Designing an antibody against a SnoaL-like protein

How can an antibody grip a surface that is part oily and part charged? This site on a SnoaL-like protein from Actinomycetes mixes small hydrophobic side chains with acidic and basic ones, across helices, loops and a strand. A binder has to cover the nonpolar patches without leaving buried polar groups unpaired. Nothing here has been made or tested: structures and binding effects alike are predictions.

Target: MNQPTHSVTDRALGAEIAYAIAAQDAEALRRVLSTPVTFRAVTPRRFWDAETAVGAVDIILGTWFGPDKQVTEMTSLATDSVGDVKKVSYRLSVELESGPSVIEQVIYYAETDGQITDLRLVCSGFRPS

Starting Fv: VH: QVQLVQSGGGVVQPGRSLKLSCLASGYTYKWFYLNWVKQRPGRGLEWIGRILIINDIIHYNQDFKDRFTISRDKSKNTLYLQMNSLRPEDTAVYYCARQAKKGFEDWGQGTLVTVSS VL: DIQMTQSPSTLSASVGDRVTITCKASENITKFLSWYQQKPGKAPKLLIYGASNLHTGVPSRFSGSGSGTDFTLTISSLQPDDFATYYCGQNWSSPLTFGQGTKVEVK

Folding the sequences together gives this model.
Amino acid sequence: MNQPTHSVTDRALGAEIAYAIAAQDAEALRRVLSTPVTFRAVTPRRFWDAETAVGAVDIILGTWFGPDKQVTEMTSLATDSVGDVKKVSYRLSVELESGPSVIEQVIYYAETDGQITDLRLVCSGFRPS
Amino acid sequence: QVQLVQSGGGVVQPGRSLKLSCLASGYTYKWFYLNWVKQRPGRGLEWIGRILIINDIIHYNQDFKDRFTISRDKSKNTLYLQMNSLRPEDTAVYYCARQAKKGFEDWGQGTLVTVSS
Amino acid sequence: DIQMTQSPSTLSASVGDRVTITCKASENITKFLSWYQQKPGKAPKLLIYGASNLHTGVPSRFSGSGSGTDFTLTISSLQPDDFATYYCGQNWSSPLTFGQGTKVEVK
Repeated sequence: MNQPTHSVTDRALGAEIAYAIAAQDAEALRRVLSTPVTFRAVTPRRFWDAETAVGAVDIILGTWFGPDKQVTEMTSLATDSVGDVKKVSYRLSVELESGPSVIEQVIYYAETDGQITDLRLVCSGFRPS
Repeated sequence: QVQLVQSGGGVVQPGRSLKLSCLASGYTYKWFYLNWVKQRPGRGLEWIGRILIINDIIHYNQDFKDRFTISRDKSKNTLYLQMNSLRPEDTAVYYCARQAKKGFEDWGQGTLVTVSS
Repeated sequence: DIQMTQSPSTLSASVGDRVTITCKASENITKFLSWYQQKPGKAPKLLIYGASNLHTGVPSRFSGSGSGTDFTLTISSLQPDDFATYYCGQNWSSPLTFGQGTKVEVK
């Protein structure tokens, strides 16, 4: 029986980002980002930017998925490419003080030597579920 | 409540092997690591390694990677530490601990390993 | 590897004292630092996470502060139950590392 074309070694860096965020794991997230990195994101009514892995992780896990929030499930994960640009999208269930929510993020990224050098993110914001 | 119940351990001679167990229960989501942490008598805490429960990715402290192996039995919800070629300096209490966003949130009761002639 | 250095190694105090323990990281770890309490013969217990957030069930006399490389654990009025060894631990970079510990003992 043929194995799927995907293996653990074939996992895209975008999937590694999604798993790191779901685990709220700063070490794993920092490991996949270069320094310098171009990090640009849009959430409802806000733009975010950083030029280092430290700064990007602080935004993602210090603010968006900070200590007051609990990721409880990843309900979807998809990877793709548009030419030489890589894409990952994921949907997370998150417990907020205000109640259960869902959030979706879509990331387009570039990589060099196993690390992400340019990351552009669009976020749905937390939506009540 | 999350519970980590440890077993295994004991007194062994140098050069021998031992396998420690940690049974995890009571968690409602699976986005966390289970870790092994060593504490020698009268000493601080030393991280051995961890396994991410959702996908079984393992990370090791390089100081332990050559002689210690982390594994898991998904069907029994049990974490293992296989310790080979034991030395007197491996004498310690070994903890399993659940790591999530807060750090080491839940700890097992500890398992004493004594390596002596 | 990120070294975590605690000060002091041992602290003698009386019930009611304000106790301050420091932890210094060899690199910027932002706020990914936790504090643990350990009593003899027992497993460590989480007190503070994210440098300053009190874990569920921990008395309010415990507090944490700091970001970057310099962190502080404070016990505002020491109680008999607080004589123990305290550890900081960083959750920023592998290998995950702990301070060497601070023993708080009866004066």

Numbering is sequential along each chain. Antibody residues are marked VH or VL, and all others belong to the target. Each round mutates the template, the best design so far.

1. What does VH K101R do? Predicted affinity is higher, and the variant becomes the template. In CDR-H3, lysine lies against Gln24 and hydrogen-bonds to the Pro67 backbone. Arginine keeps both contacts, packs along Pro67, Lys69 and Gln70, and adds hydrogen bonds to the Lys69 backbone and Gln70. Its broad guanidinium group plausibly reaches more of this loop in the current pose.

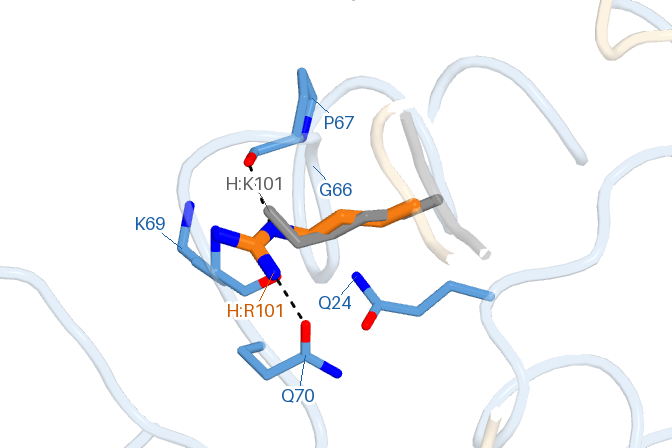
VH K101R near Gln24, Gly66, Pro67, Lys69 and Gln70, with the old side chain gray, the new one orange and target residues blue. Only one of the repeated predictions is pictured each time, with dashes for its possible hydrogen bonds; a bond that most other predictions lack is treated as absent in the text.

2. How does VH Y33L + VL F32D + VL Y49E fare? The combination is computed to be highly unfavorable, and no reliable complex emerges. In the template, VH Tyr33 hydrogen-bonds to Asp25, VL Phe32 covers Ala26 and Leu61, and VL Tyr49 rests on Pro67. Trading three rings for a leucine and two acids may suit these largely nonpolar partners poorly, but no single mutation can be blamed.

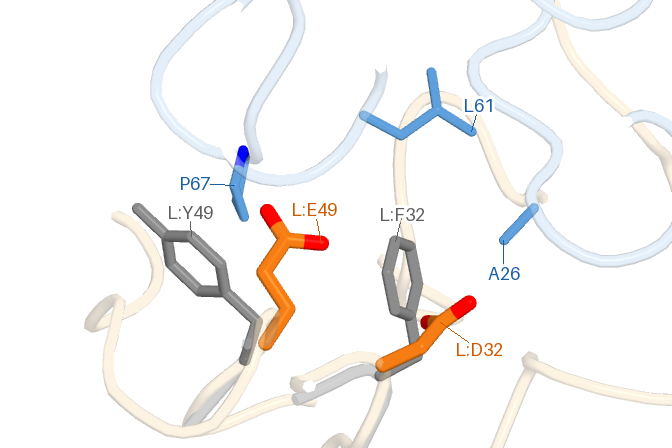
VL F32D + VL Y49E with Ala26, Leu61 and Pro67.

3. What about VL F32W? Predicted affinity is much lower, again without a dependable pose. Phenylalanine in this CDR-L1 position fits against Ala26 and Leu61, where the larger indole may lack room.

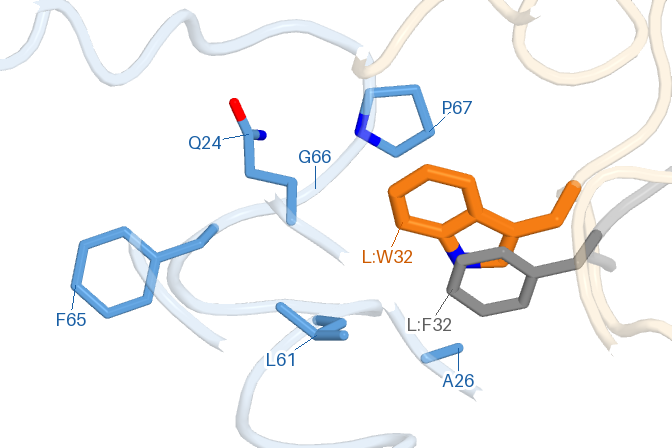
VL F32W among Gln24, Ala26, Leu61, Phe65, Gly66 and Pro67.

4. What follows from VL Y49K? This framework mutation is predicted to be very helpful and is carried forward. Lysine touches Pro67 just as tyrosine does. Elsewhere, VH Trp31 gains packing on Val71 and Glu73, and VH Leu52 reaches Ala23, while VH Arg101 gives up hydrogen bonds to Pro67 and Gln70. The local contact does not explain the gain, which may come from a resettling of the whole interface.

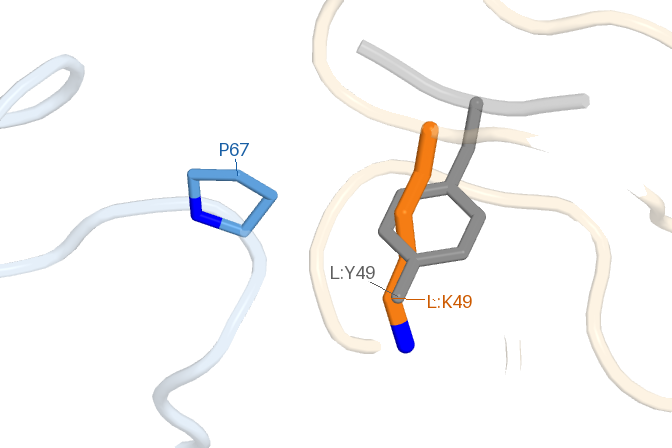
VL Y49K beside Pro67.

5. Does VH W31F change the prediction? It is computed to be unfavorable. This CDR-H1 tryptophan spans Tyr19, Ala22 and Ala23 on a helix and Val71, Glu73 and Met74 on the strand. Phenylalanine keeps all but Ala23, and VH Ile54 picks up Tyr19. The smaller ring probably fills the space less completely.

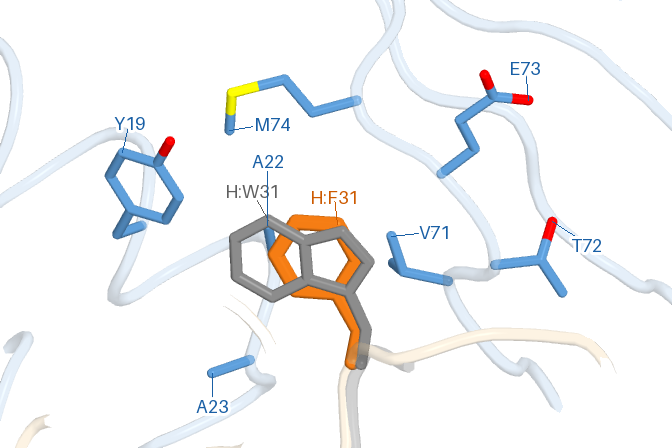
VH W31F with Tyr19, Ala22, Ala23 and Val71 through Met74.

6. What happens with VH Y29L? Predicted affinity is far lower. Leucine, like tyrosine, packs against Gln70 and Thr72, but nearby VH Trp31 loses Val71 and the hydrogen bond from its own backbone to Gln70. New contacts from VH Tyr33 to Asp25 and from VH Lys102 to Gly66 and Pro67 do not compensate. Leucine may disturb how CDR-H1 meets the strand.

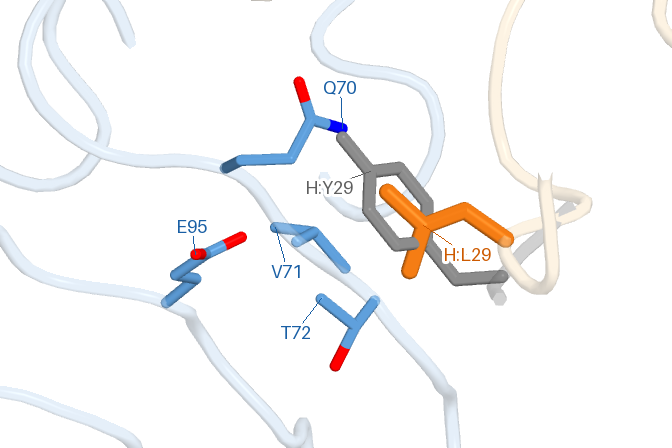
VH Y29L with Gln70, Val71, Thr72 and Glu95.

7. And VH W31Q? The mutation is predicted to be harmful. Glutamine retains Ala22, Val71 and the backbone bond to Gln70, and touches Thr72, but loses Tyr19, Ala23, Glu73 and Met74. As in round 5, a smaller side chain seems unable to match tryptophan's coverage.

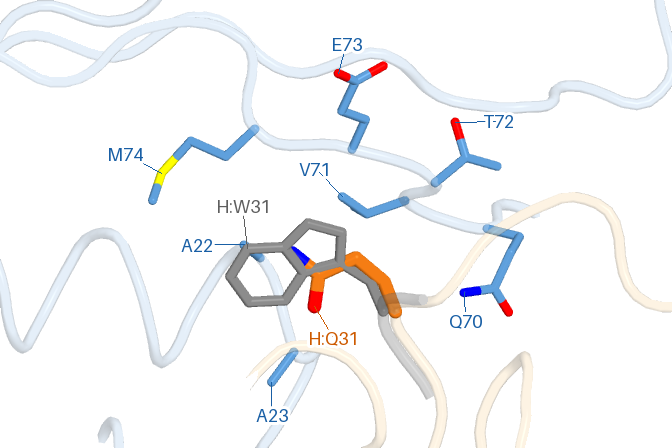
VH W31Q with Ala22, Ala23 and Gln70 through Met74.

8. What is the effect of VH A100S? It is predicted to be harmless but no real help, so the template stays. Alanine and serine both only graze Gln70, and the added hydroxyl finds no evident target partner.

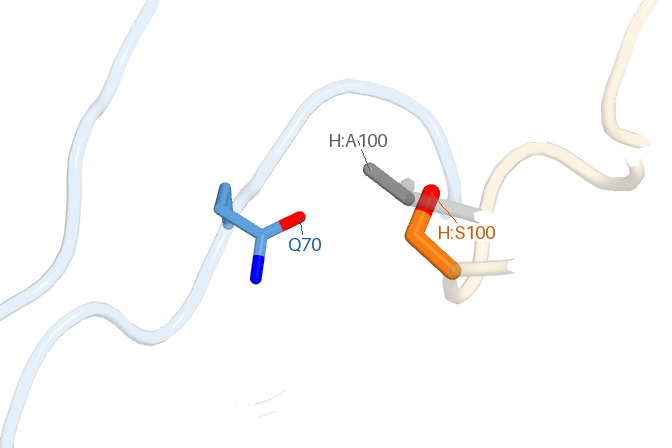
VH A100S near Gln70.

9. What does the reversal VH R101K bring? Predicted affinity is about the same, and arginine is retained. In the current template it packs on Gln70, bonds to it through the backbone, and forms a salt bridge with Glu95. Lysine loses only the salt bridge, which apparently adds little. The advantage seen in round 1 may depend on the pose before VL Y49K.

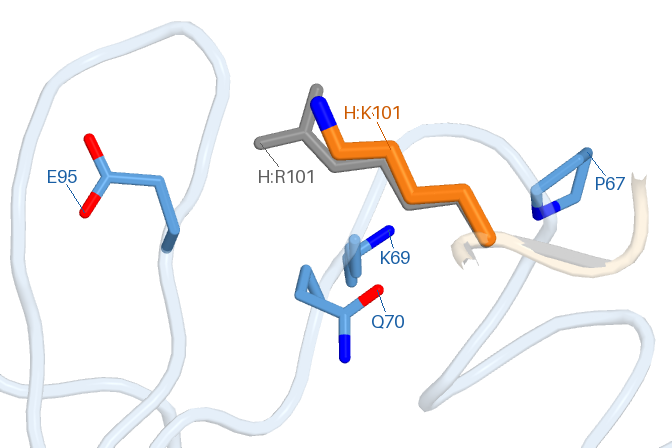
VH R101K with Pro67, Lys69, Gln70 and Glu95.

10. How does VH R101K + VL K49Y + VL N53R compare? It is computed to be strongly unfavorable. VH Lys101 lies along Gln24, Pro67, Lys69 and Gln70, VL Tyr49 still meets Pro67, and VL position 53 shifts from Pro67 to Asp68. VH Tyr29 gains a hydrogen bond to Gln70, but VH Trp31 loses its own, along with Val71 and Glu73. Undoing round 4 is a likely cause, although VL N53R is never examined alone.

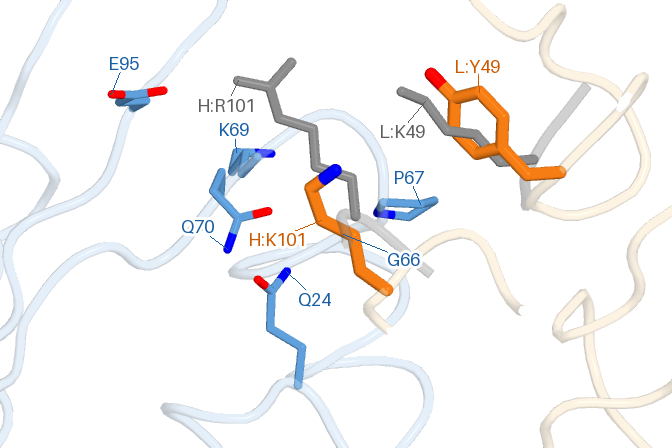
VH R101K + VL K49Y with Gln24, Gly66, Pro67, Lys69, Gln70 and Glu95.

11. What comes of VL S93R? It is predicted to be very harmful, leaving no trustworthy pose. The CDR-L3 serine hydrogen-bonds to Arg30. An arginine here would put bulk and positive charge beside another arginine, so crowding or repulsion is plausible.

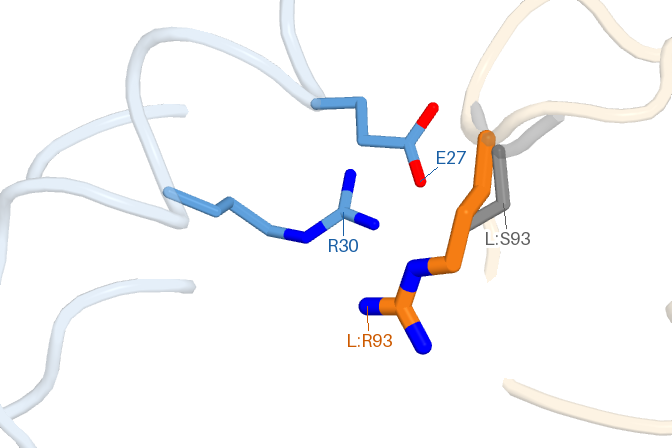
VL S93R, overlaid on the template's pose, with Glu27 and Arg30.

12. Does VL N28Y matter? It is computed to be neutral and is not adopted. Asparagine scarcely reaches Val54, whereas tyrosine packs against it. Extra contact at this apparent edge of the site seems to be worth little.

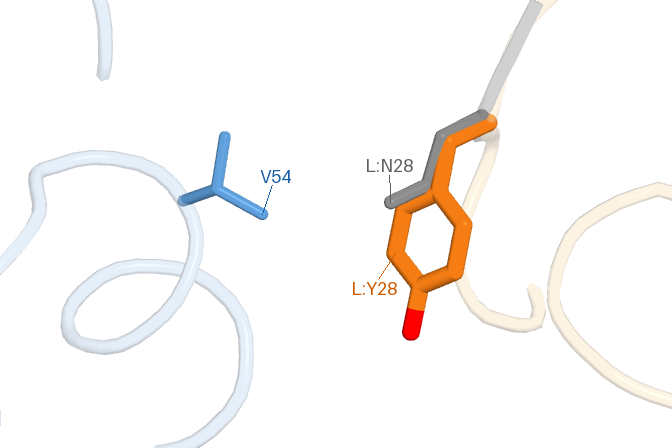
VL N28Y beside Val54.

13. Where does VL F32Y lead? Predicted affinity is sharply lower. Tyrosine keeps Ala26 but loses Leu61, and VH Trp31 lets go of Gln70 and Val71. VH Tyr33 gains packing on Asp25 and VH Arg101 a hydrogen bond to Gln70, to no avail. Together with round 3, this suggests a snug nonpolar spot with no room for even a hydroxyl.

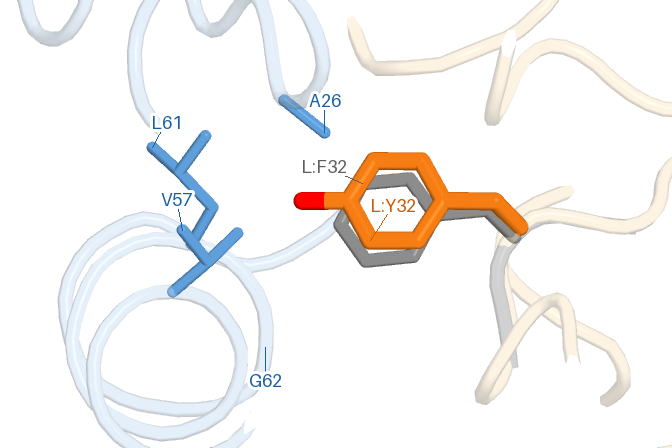
VL F32Y with Ala26, Val57, Leu61 and Gly62.

14. How about VH Y29K? This mutation is computed to be unfavorable. Lysine touches Thr72 but no longer Gln70, and VH Trp31 loses Val71. A long, flexible charged chain may sit less well on this strand.

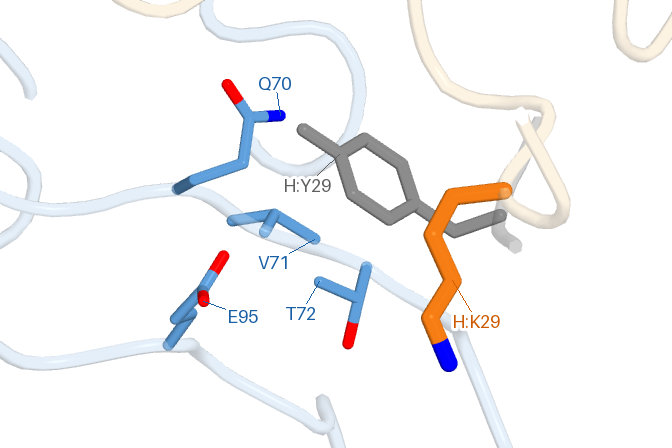
VH Y29K with Gln70, Val71, Thr72 and Glu95.

15. What does VH Y33F + VH A100T + VL S94T do? Predicted affinity is higher, and all three enter the template. VH Phe33 packs against Asp25 in place of tyrosine's hydrogen bond. VH Thr100 still just brushes Gln70, VL Thr94 preserves serine's backbone and side-chain bonds to Glu27, and VL Asn53 leaves Pro67. These modest shifts do not clearly explain the gain, and credit belongs only to the set.

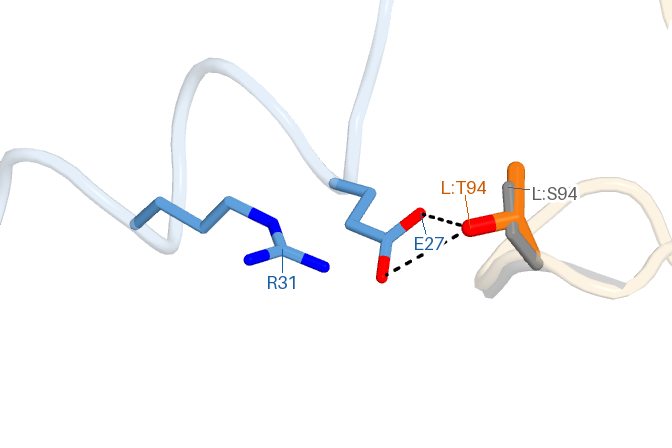
VL S94T with Glu27 and Arg31.

16. What results from VH Y29S? It is predicted to be harmless, with no clear gain, and tyrosine stays. Serine gives up packing on Gln70 but keeps Thr72 and hydrogen-bonds to its backbone, while VH Trp31 loses Val71. The new bond may offset the lost packing, an option that leucine and lysine do not show. A ring therefore seems dispensable, at least in this template.

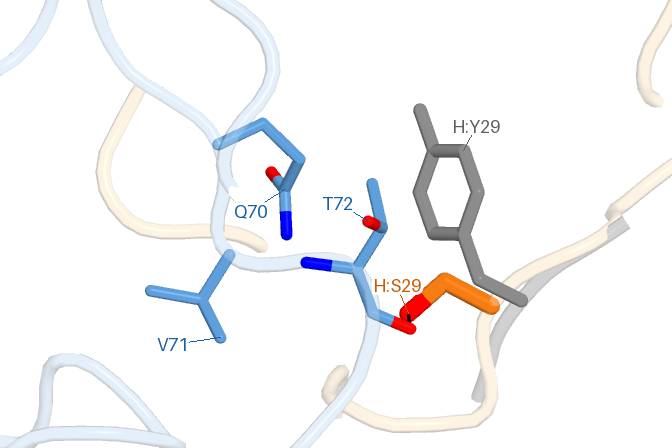
VH Y29S with Gln70, Val71 and Thr72.

The best design is the one from round 15, carrying VH Y33F + VH A100T + VH K101R + VL Y49K + VL S94T. Its predicted affinity is far higher than that of the starting Fv, and its interface is modelled with confidence.

Final Fv: VH: QVQLVQSGGGVVQPGRSLKLSCLASGYTYKWFFLNWVKQRPGRGLEWIGRILIINDIIHYNQDFKDRFTISRDKSKNTLYLQMNSLRPEDTAVYYCARQTRKGFEDWGQGTLVTVSS VL: DIQMTQSPSTLSASVGDRVTITCKASENITKFLSWYQQKPGKAPKLLIKGASNLHTGVPSRFSGSGSGTDFTLTISSLQPDDFATYYCGQNWSTPLTFGQGTKVEVK

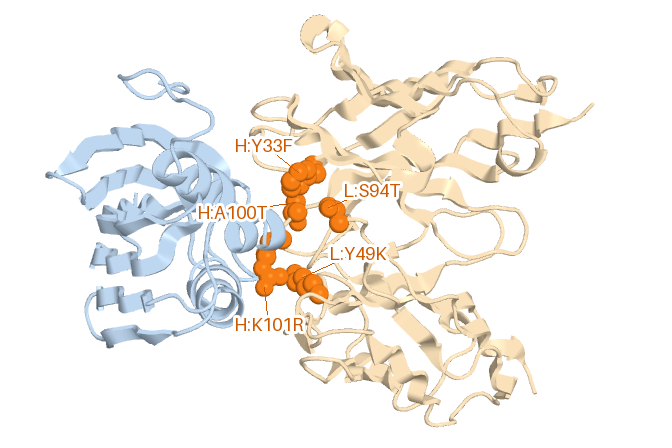
The whole final complex, with the target pale blue, the binder pale orange and side chains that differ from the start as orange spheres.

For this target, the predictions favor two closely fitted aromatic anchors: tryptophan at VH 31, bridging the Tyr19 helix and the Val71 to Met74 strand, and phenylalanine at VL 32, on Ala26 and Leu61. VL Trp92, never varied, also covers Ala26, Arg30, Val54 and Val57. Around these, VH Arg50 pairs with Asp25, VH Phe33 packs against the same residue, and small hydroxyl side chains at VL 93 and 94 meet Arg30 and Glu27.

Along the Pro67 loop, the predictions favor lysine over tyrosine at VL 49, and arginine, or lysine in that setting, at VH 101. Tyrosine or serine serves at VH 29, while VH 100 and VL 28 appear tolerant. They argue against shrinking VH Trp31, enlarging VL Phe32 or making it polar, putting leucine or lysine at VH 29, and placing arginine opposite Arg30. Every variant modelled as breaking the backbone bond from VH Trp31 to Gln70 has much lower predicted affinity, so that bond looks worth preserving.